Student: The target is a putative levodione reductase from Pseudomonadota.

Its sequence is: MPTALVTGAADGIGRATAERLVREGWSVLAADRDADRLEWAAQAGIASLVADISSETDNARMVAHMEARFGGLDALALNAGVTGGGSIDSLSMAAFERVVAINLFGPVLGIKAALPLLRCSKQPAIAITSSTMGLAGYAENWAYCSTKHALIGLVRALARELGCEGIRINALCPGPTRTGMTRAMEAVAPEHFAMLTQKVPLQRWADPDEMAAVIAFLVSPAASYVTGHAMVADGGAMVGTGLVGPRTATAPAIPLEIQT

The starting minibinder is: SRALDEAIELFLEFANQHKNLDPNSEIYKDYSAVAEIVDKYLKTKDEEDSPYSEKEVLKPIFKVLYDHNPEVLFALNS

Predicted complex (target, then binder):
Amino acid sequence: MPTALVTGAADGIGRATAERLVREGWSVLAADRDADRLEWAAQAGIASLVADISSETDNARMVAHMEARFGGLDALALNAGVTGGGSIDSLSMAAFERVVAINLFGPVLGIKAALPLLRCSKQPAIAITSSTMGLAGYAENWAYCSTKHALIGLVRALARELGCEGIRINALCPGPTRTGMTRAMEAVAPEHFAMLTQKVPLQRWADPDEMAAVIAFLVSPAASYVTGHAMVADGGAMVGTGLVGPRTATAPAIPLEIQT
Amino acid sequence: SRALDEAIELFLEFANQHKNLDPNSEIYKDYSAVAEIVDKYLKTKDEEDSPYSEKEVLKPIFKVLYDHNPEVLFALNS
């Protein structure tokens, strides 16, 4: 039976990933720093562990728990992360260090801790949740963007180091996804939510399970030749220039004789 | 709720970043108006006669973020 460790698993994409992998027959450990937010796992009968991914000791505990409970580790899904908004003029270095410690050092510590077990797997794989902000710049998000870009570099470099051992490593770059806060925005500010939605070619926000499906693919045998890849799942949001929105579902016809 | 707590936290990250702006700027004024709402909510939320519902706090937060920092609203994935 394949075994997986999912970090940042309290809600959103991480929870959906843990739930999907269990449905697909994986033995899963759901890890998050927030004990209260992990109660869903106990209620669902899914193994869970309270852990801070920026702690070397906690990463060792997560891996030790995988071995003790499931006898190994086949897939590492590194999904934990924090936002870090602010301008270059005013975001403190302490705030930036916190974002780096979680978004970049956390995944590095997780990989370093997990490698001995991954090397014993017959089909080892790593998926790291980056962002569309790992591929583009956004004003007053430079700290978050920097860490998410750095994960793409990490994936590319480690694919070239670990490939000869059969260990694959890829990033998911998610776009707009329906989470607790964005569901609240839809409910209380539907006009603004609709304006953001119109910028997405698929004209909707993803369900977290749609991101979980991409992660499940990346860590599965179906992705056996996919490594070092930054897989974008954003409903097409990034393929345009950003200057003109995509065609809507009911775009008006333009009479040909006017255009001549 | 959890969504409200997260929205307040996100709002405060941006509000603190804007406190050094020109007090006459539209950004400073907009964030300051929402900060008054958030402050009053936080000071009164445990009282029997709190003047604010969660919607009355969430909507101004999302509006100010949409008006001045809309890209962060796409980054709420984790």

Tutor: All the structures and outcomes we discuss are a model's predictions, plausible but unconfirmed by measurement.

Student: In the first round, what do the binder mutations Glu6→Phe, Ala7→Gly, Leu58→Ala and Leu76→Ile do to affinity?

Tutor: They lower predicted affinity sharply, leaving no reliable bound arrangement. Originally, Glu6 forms a salt bridge with target Arg37, Ala7 and Leu76 touch target Met181, and Leu58 meets target Val188. Removing the charge and shrinking side chains may both hurt, and glycine can destabilize a helix. The starting design remains the parent, our best so far.

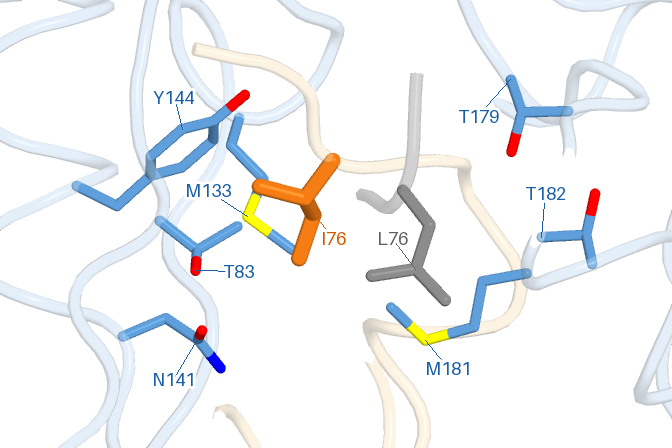
Leu76→Ile overlaid on the parent's pose near target Thr179, Met181 and Thr182, with the old side chain gray, the new one orange and target residues blue. These views use one predicted model apiece and draw its polar contacts as dashes; the discussion ignores those that don't recur across predictions.

Student: Would a variant with Arg2→Glu and Leu73→Ser bind less well than the parent?

Tutor: Yes, far less well in the model, which cannot place it with confidence. Glu2 should relieve repulsion from target Arg37, so suspicion falls on Leu73. It lies against target Met185 and Leu196, greasy neighbors ill suited to a small, polar serine.

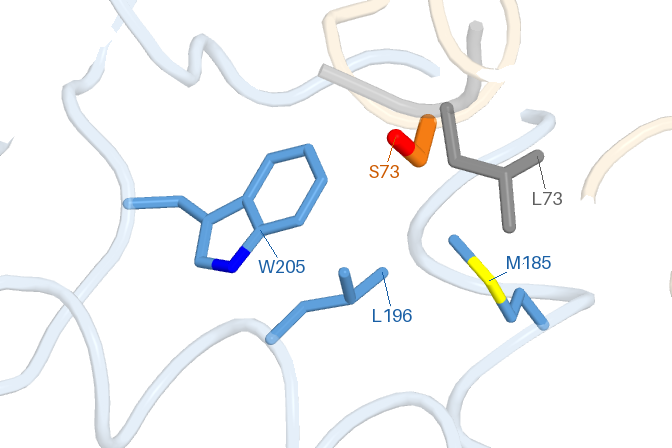
Leu73→Ser beside target Met185, Leu196 and Trp205.

Student: Tell me what Phe62→Arg does to the interaction.

Tutor: It is predicted to loosen it greatly, and no dependable pose emerges. The parent's ring rests on target Met181, Ala184, Met185 and Val188. This lone mutation suggests that the hydrophobic patch poorly tolerates a charge in place of the ring.

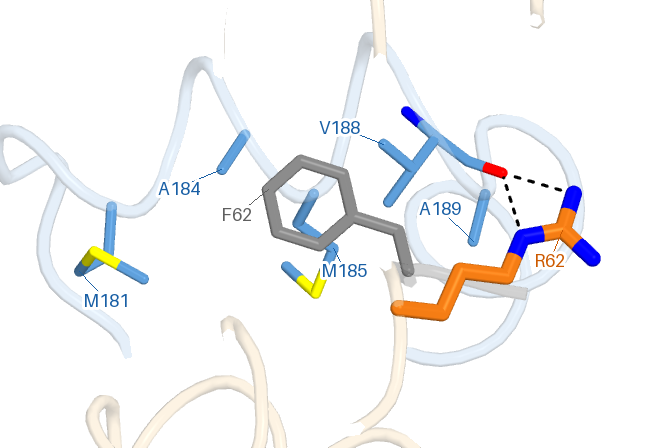
Phe62→Arg among target Met181, Ala184, Met185 and Val188.

Student: Do Lys63→Thr and Asn77→His sacrifice binding strength?

Tutor: No, predicted strength improves, and both carry forward. Thr63 still touches target His192. Like the asparagine, His77 contacts target Ile13 and hydrogen-bonds to the target's Gly175 backbone. It gives up a bond to target Thr177, but adds packing against target Pro174 and a backbone-to-backbone bond with Ile13. The ring may fit this site better, though either mutation could supply the gain.

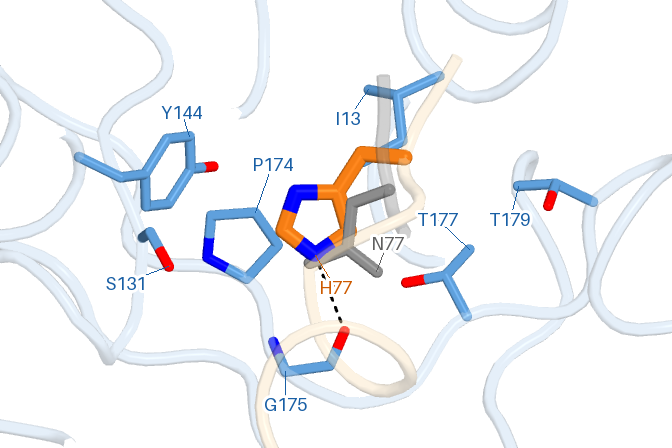
Asn77→His near target Ile13, Pro174, Gly175 and Thr177.

Student: How do Gln17→Leu, Lys59→Phe, Ala75→Thr and Leu76→Val affect affinity?

Tutor: They lower computed affinity. Position 17 loses its contacts with target Ser90, Leu91 and Ser92, while Val76 loses target Thr182 and a backbone bond to target Thr179. Phe59 adds target Ala189 and Thr75 shifts from target Tyr144 to Met133, apparently without compensating.

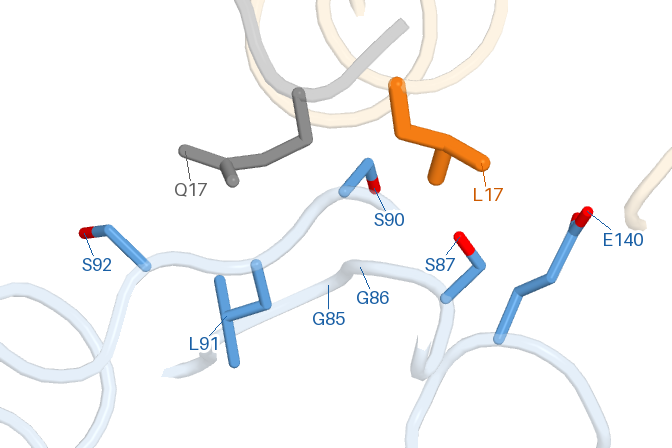
Gln17→Leu beside target Gly86, Leu91, Ser92 and Glu140.

Student: Would Leu58→Trp, Glu71→Tyr, Phe74→Leu and Ser78→Thr give a weaker binder than the parent?

Tutor: Yes, it is expected to be weaker. Trp58 spreads from target Val188 onto Met181, Ala184 and Met185, and Tyr71 adds target Ala139. However, the smaller Leu74 no longer reaches target Leu196, and binder Leu10 and Glu13 lose contacts. Extra packing in one place doesn't guarantee a gain overall.

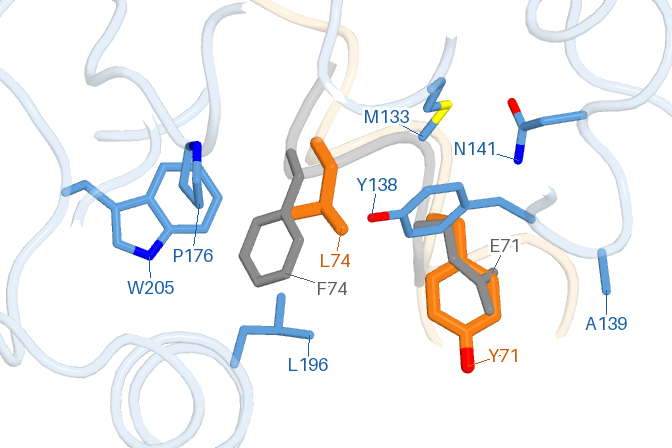
Phe74→Leu and Glu71→Tyr near target Tyr138, Pro176, Leu196 and Trp205.

Student: What happens to the interaction with Phe74→Leu, His77→Gln and Ser78→Asn?

Tutor: The modelled interaction loosens. Leu74 keeps target Trp205 but exchanges target Pro176 and Leu196 for Tyr138. Gln77 only grazes the site where histidine packs and hydrogen-bonds, and position 78 stays marginal. Losing either ring could account for the decline.

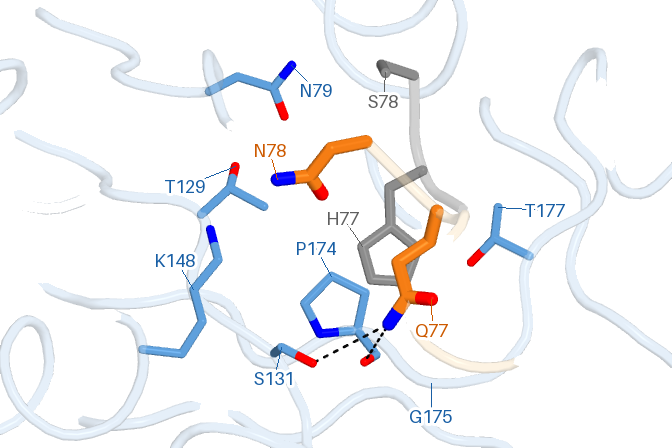
His77→Gln and Ser78→Asn near target Asn79, Pro174, Gly175 and Thr177.

Student: Do Phe14→Gln, Lys59→Arg, Glu71→Ala and Val72→Leu cost binding strength?

Tutor: No, predicted strength rises, and all four join the parent. Gln14 stays against target Gly85 and adds a hydrogen bond to its backbone, which a phenyl ring cannot offer. Arg59 keeps lysine's contact with target Val188, bonds to that backbone and forms a salt bridge with target Glu191. Ala71 and Leu72 retain target Tyr138 and Thr83, respectively. The new polar contacts plausibly help, but no mutation is isolated.

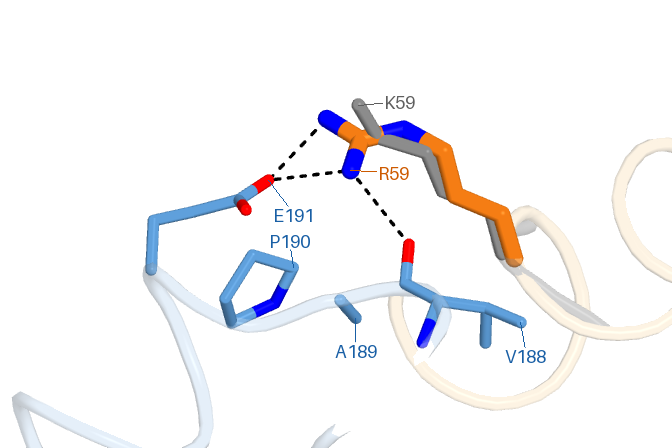
Lys59→Arg beside target Val188 and Glu191.

Student: What does Ala7→Phe do to affinity?

Tutor: It lowers predicted affinity. Alanine only brushes target Met181, whereas the ring presses against both Met181 and Met185. Meanwhile, binder Phe62 shifts from target Ala184 and Val188 to Ala189 and His192, and binder Thr63 loses its hydrogen bond to His192. The added bulk seems to displace a well-seated neighbor.

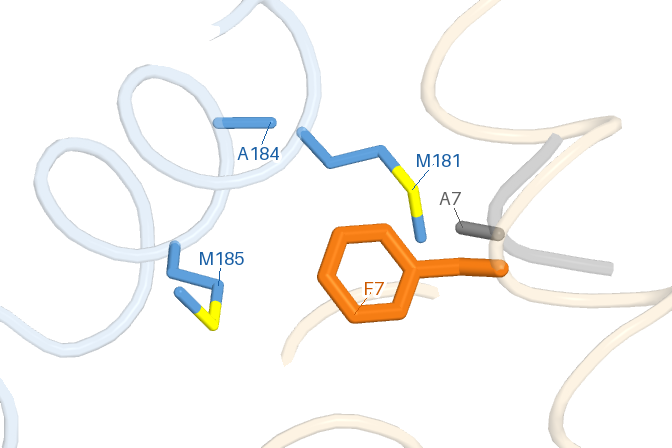
Ala7→Phe beside target Met181, Ala184 and Met185.

Student: Would a variant carrying Arg59→Ala, Ala71→Met, Phe74→Tyr and His77→Phe bind less well?

Tutor: Yes, the prediction is weaker binding. Ala59 cannot pair with target Glu191, and Phe77 leaves target Ile13 and Pro174 for Met181, Thr182, Met185 and Trp205. These changes may outweigh Met71's added contact with target Met133 and Tyr74's new hydrogen bond to the target's Leu196 backbone.

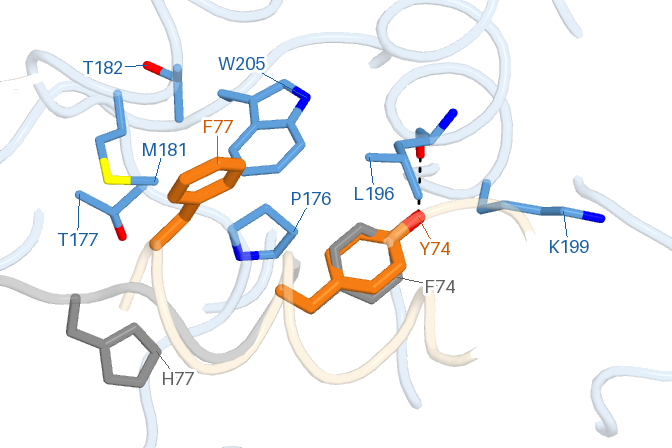
His77→Phe and Phe74→Tyr near target Thr177, Met181, Leu196 and Trp205, with the parent overlaid on the new pose.

Student: Say what Leu72→Asn does to the interaction.

Tutor: It loosens the predicted interaction greatly. Leucine sits against target Thr83, while asparagine merely skims target Gly85 and Asn141. Binder Glu6, Arg59 and Thr63 also each lose a contact. With valine and leucine both reaching Thr83, a nonpolar side chain here probably helps seat the binder.

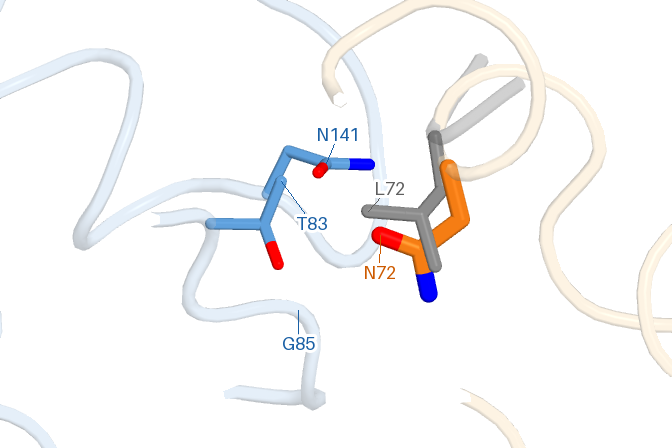
Leu72→Asn near target Thr83, Gly85 and Asn141.

Student: Does Gln17→Val sacrifice binding strength?

Tutor: No, computed strength improves, so Val17 is kept. Glutamine touches target Leu91 and hydrogen-bonds to the target's Ser92 backbone. Valine drops that bond and nestles against target Ser90 and Leu91. Compact packing may suit this loop better than a flexible polar side chain does.

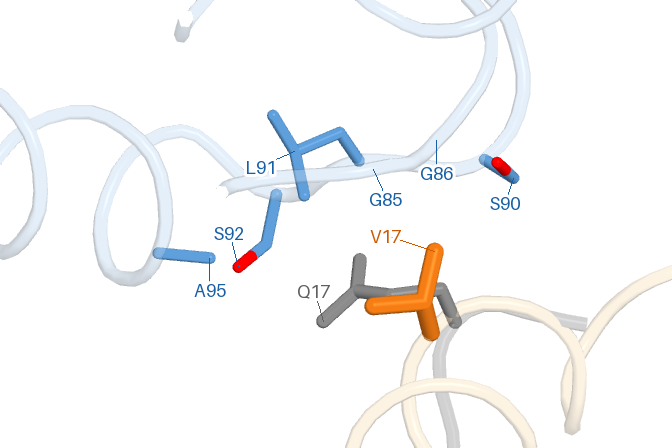
Gln17→Val beside target Ser90, Leu91 and Ser92.

Student: How does affinity respond to His18→Gly, Phe62→Asp, Asn69→Asp and Pro70→Lys?

Tutor: Predicted affinity falls steeply, with no convincing complex. Asp62 puts a charge where the parent meets hydrophobic target Met185 and Val188. Asp69 removes an amide at a position that hydrogen-bonds to target Glu140 and Asn141. Binder His18 and Pro70 hardly contact the target, though replacing them could affect the fold.

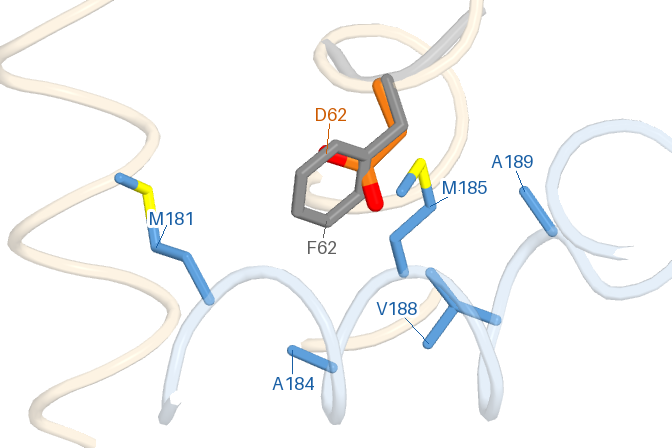
Phe62→Asp overlaid on the parent's pose, near target Ala184, Met185 and Val188.

Student: Would the Ala75→Thr variant bind less well than the parent?

Tutor: No, it is predicted to bind about as well, and the parent keeps alanine. Threonine retains target Tyr144, adds target Met133 and hydrogen-bonds to target Thr83. The contacts don't explain why these additions bring no clear benefit.

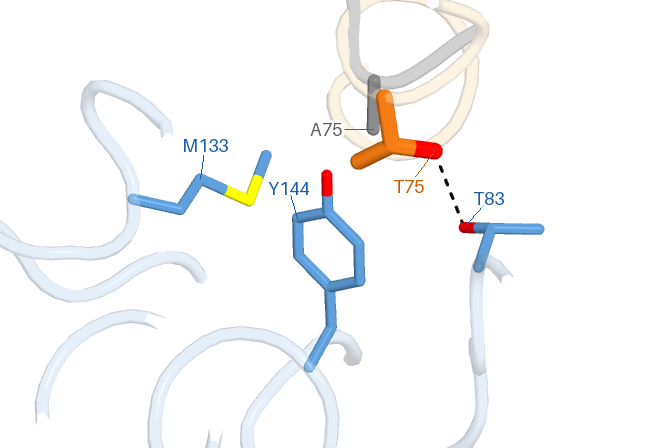
Ala75→Thr among target Thr83, Met133 and Tyr144.

Student: Tell me how Val17→Tyr, Phe62→His and Phe74→Met change the interaction.

Tutor: They loosen it severely in the model. Tyr17 leaves target Ser90 and picks up target Gly85 and Ala95. His62 bonds to the target's Met181 backbone but loses target Ala184 and Val188, while Met74 keeps phenylalanine's partners. Polarity at position 62 is again a reasonable suspect, although the other mutations may contribute.

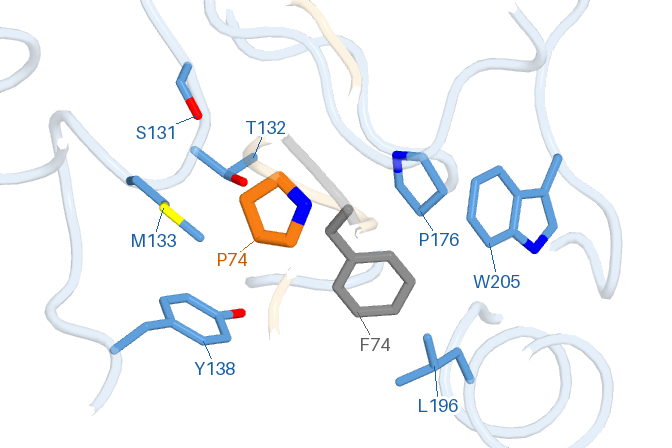
Phe74→Pro, a separate mutation, near target Pro176, Leu196 and Trp205.

Student: Before that variant comes the round with Phe62→Asp and Phe74→Pro. Does that pair give up binding strength?

Tutor: Yes, a great deal by prediction, and the binder has no trustworthy placement. Both rings disappear, one from the target's Met185 patch and one from target Pro176, Leu196 and Trp205. Proline may also distort the binder's fourth helix. Neither this pair nor the His62 variant replaces the parent.

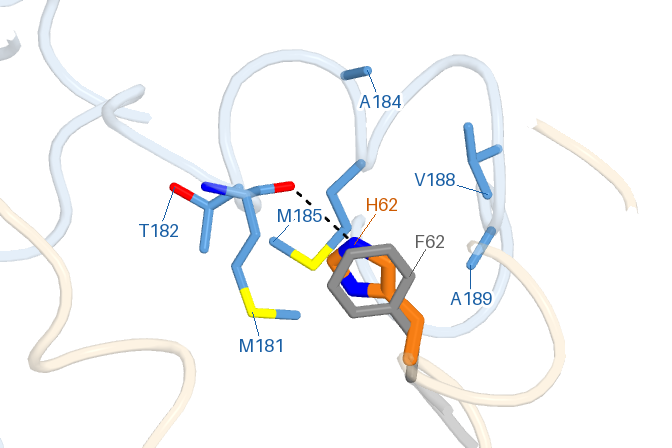
Phe62→His near target Met181, Ala184, Met185 and Val188.

Student: What do Arg2→Tyr, Asp5→Glu and Glu6→Asp do to affinity?

Tutor: They raise predicted affinity, and all three are kept. Tyr2 lies against target Arg37 without arginine's like-charge repulsion. Glu5 reaches Arg37 for a salt bridge, where the shorter aspartate has no steady contact. Asp6 preserves its position's bridge to Arg37, though it remains near the negative target Asp11. Together they probably complement that arginine better.

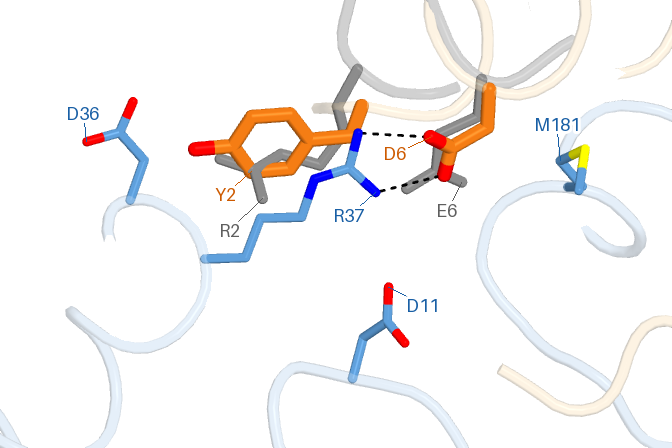
Glu6→Asp and Arg2→Tyr near target Asp11, Arg37 and Met181.

Student: Would Ala3→Pro, Leu10→Glu, Ala71→Thr and Leu73→Ala weaken binding relative to the parent?

Tutor: Yes, predicted binding is far weaker. Ala73 touches target Trp205 but loses target Met185 and Leu196, and binder Tyr66 slips off target Met195 and Leu196. Glu10 brings a charge beside target Met181. New hydrogen bonds, from Glu10 to target Thr83 and Thr71 to target Asn141, apparently cannot make up the difference.

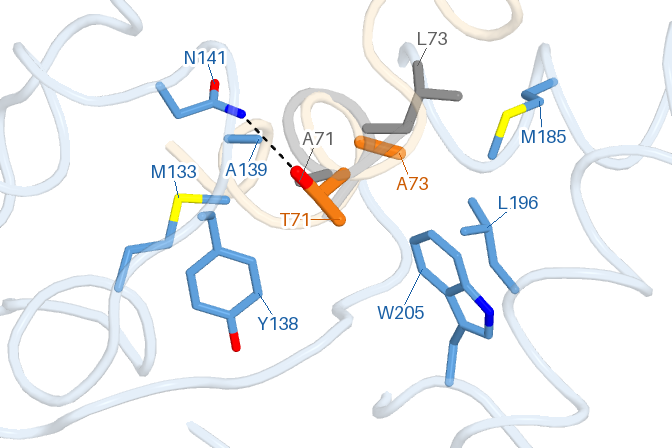
Leu73→Ala and Ala71→Thr near target Asn141, Met185, Leu196 and Trp205.

Student: Which design comes out best overall?

Tutor: The parent that gains Tyr2, Glu5 and Asp6, which also carries Gln14, Val17, Arg59, Thr63, Ala71, Leu72 and His77. It is predicted to bind far better than the starting design.

Its sequence is: SYALEDAIELFLEQANVHKNLDPNSEIYKDYSAVAEIVDKYLKTKDEEDSPYSEKEVLRPIFTVLYDHNPALLFALHS

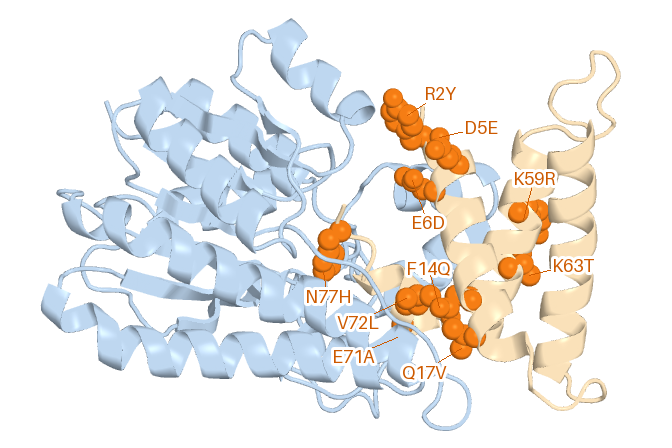
The final complex, with the target pale blue, the binder pale orange and side chains that differ from the start as orange spheres.

Student: What does this target want from a binder?

Tutor: The predictions favor a hydrophobic center. Binder Phe62 covers the target helix from Met181 to Val188, Leu73 meets target Met185 and Leu196, Phe74 meets target Pro176, Leu196 and Trp205, and Leu72 rests on target Thr83. Single mutations support positions 62 and 72, as well as a compact valine at 17, while the case for 73 and 74 rests on combinations.

Around that center, the favored combinations offer target Arg37 acids at binder positions 5 and 6 and an uncharged ring at 2. They pair Arg59 with target Glu191, and give target backbone groups hydrogen-bond partners in Gln14 and His77.

The predictions argue against charged or polar replacements at binder positions 62 and 72, shrinking 73, removing the ring at 74 and adding bulk at 7. A new contact seems worth little if it unseats the packing already there.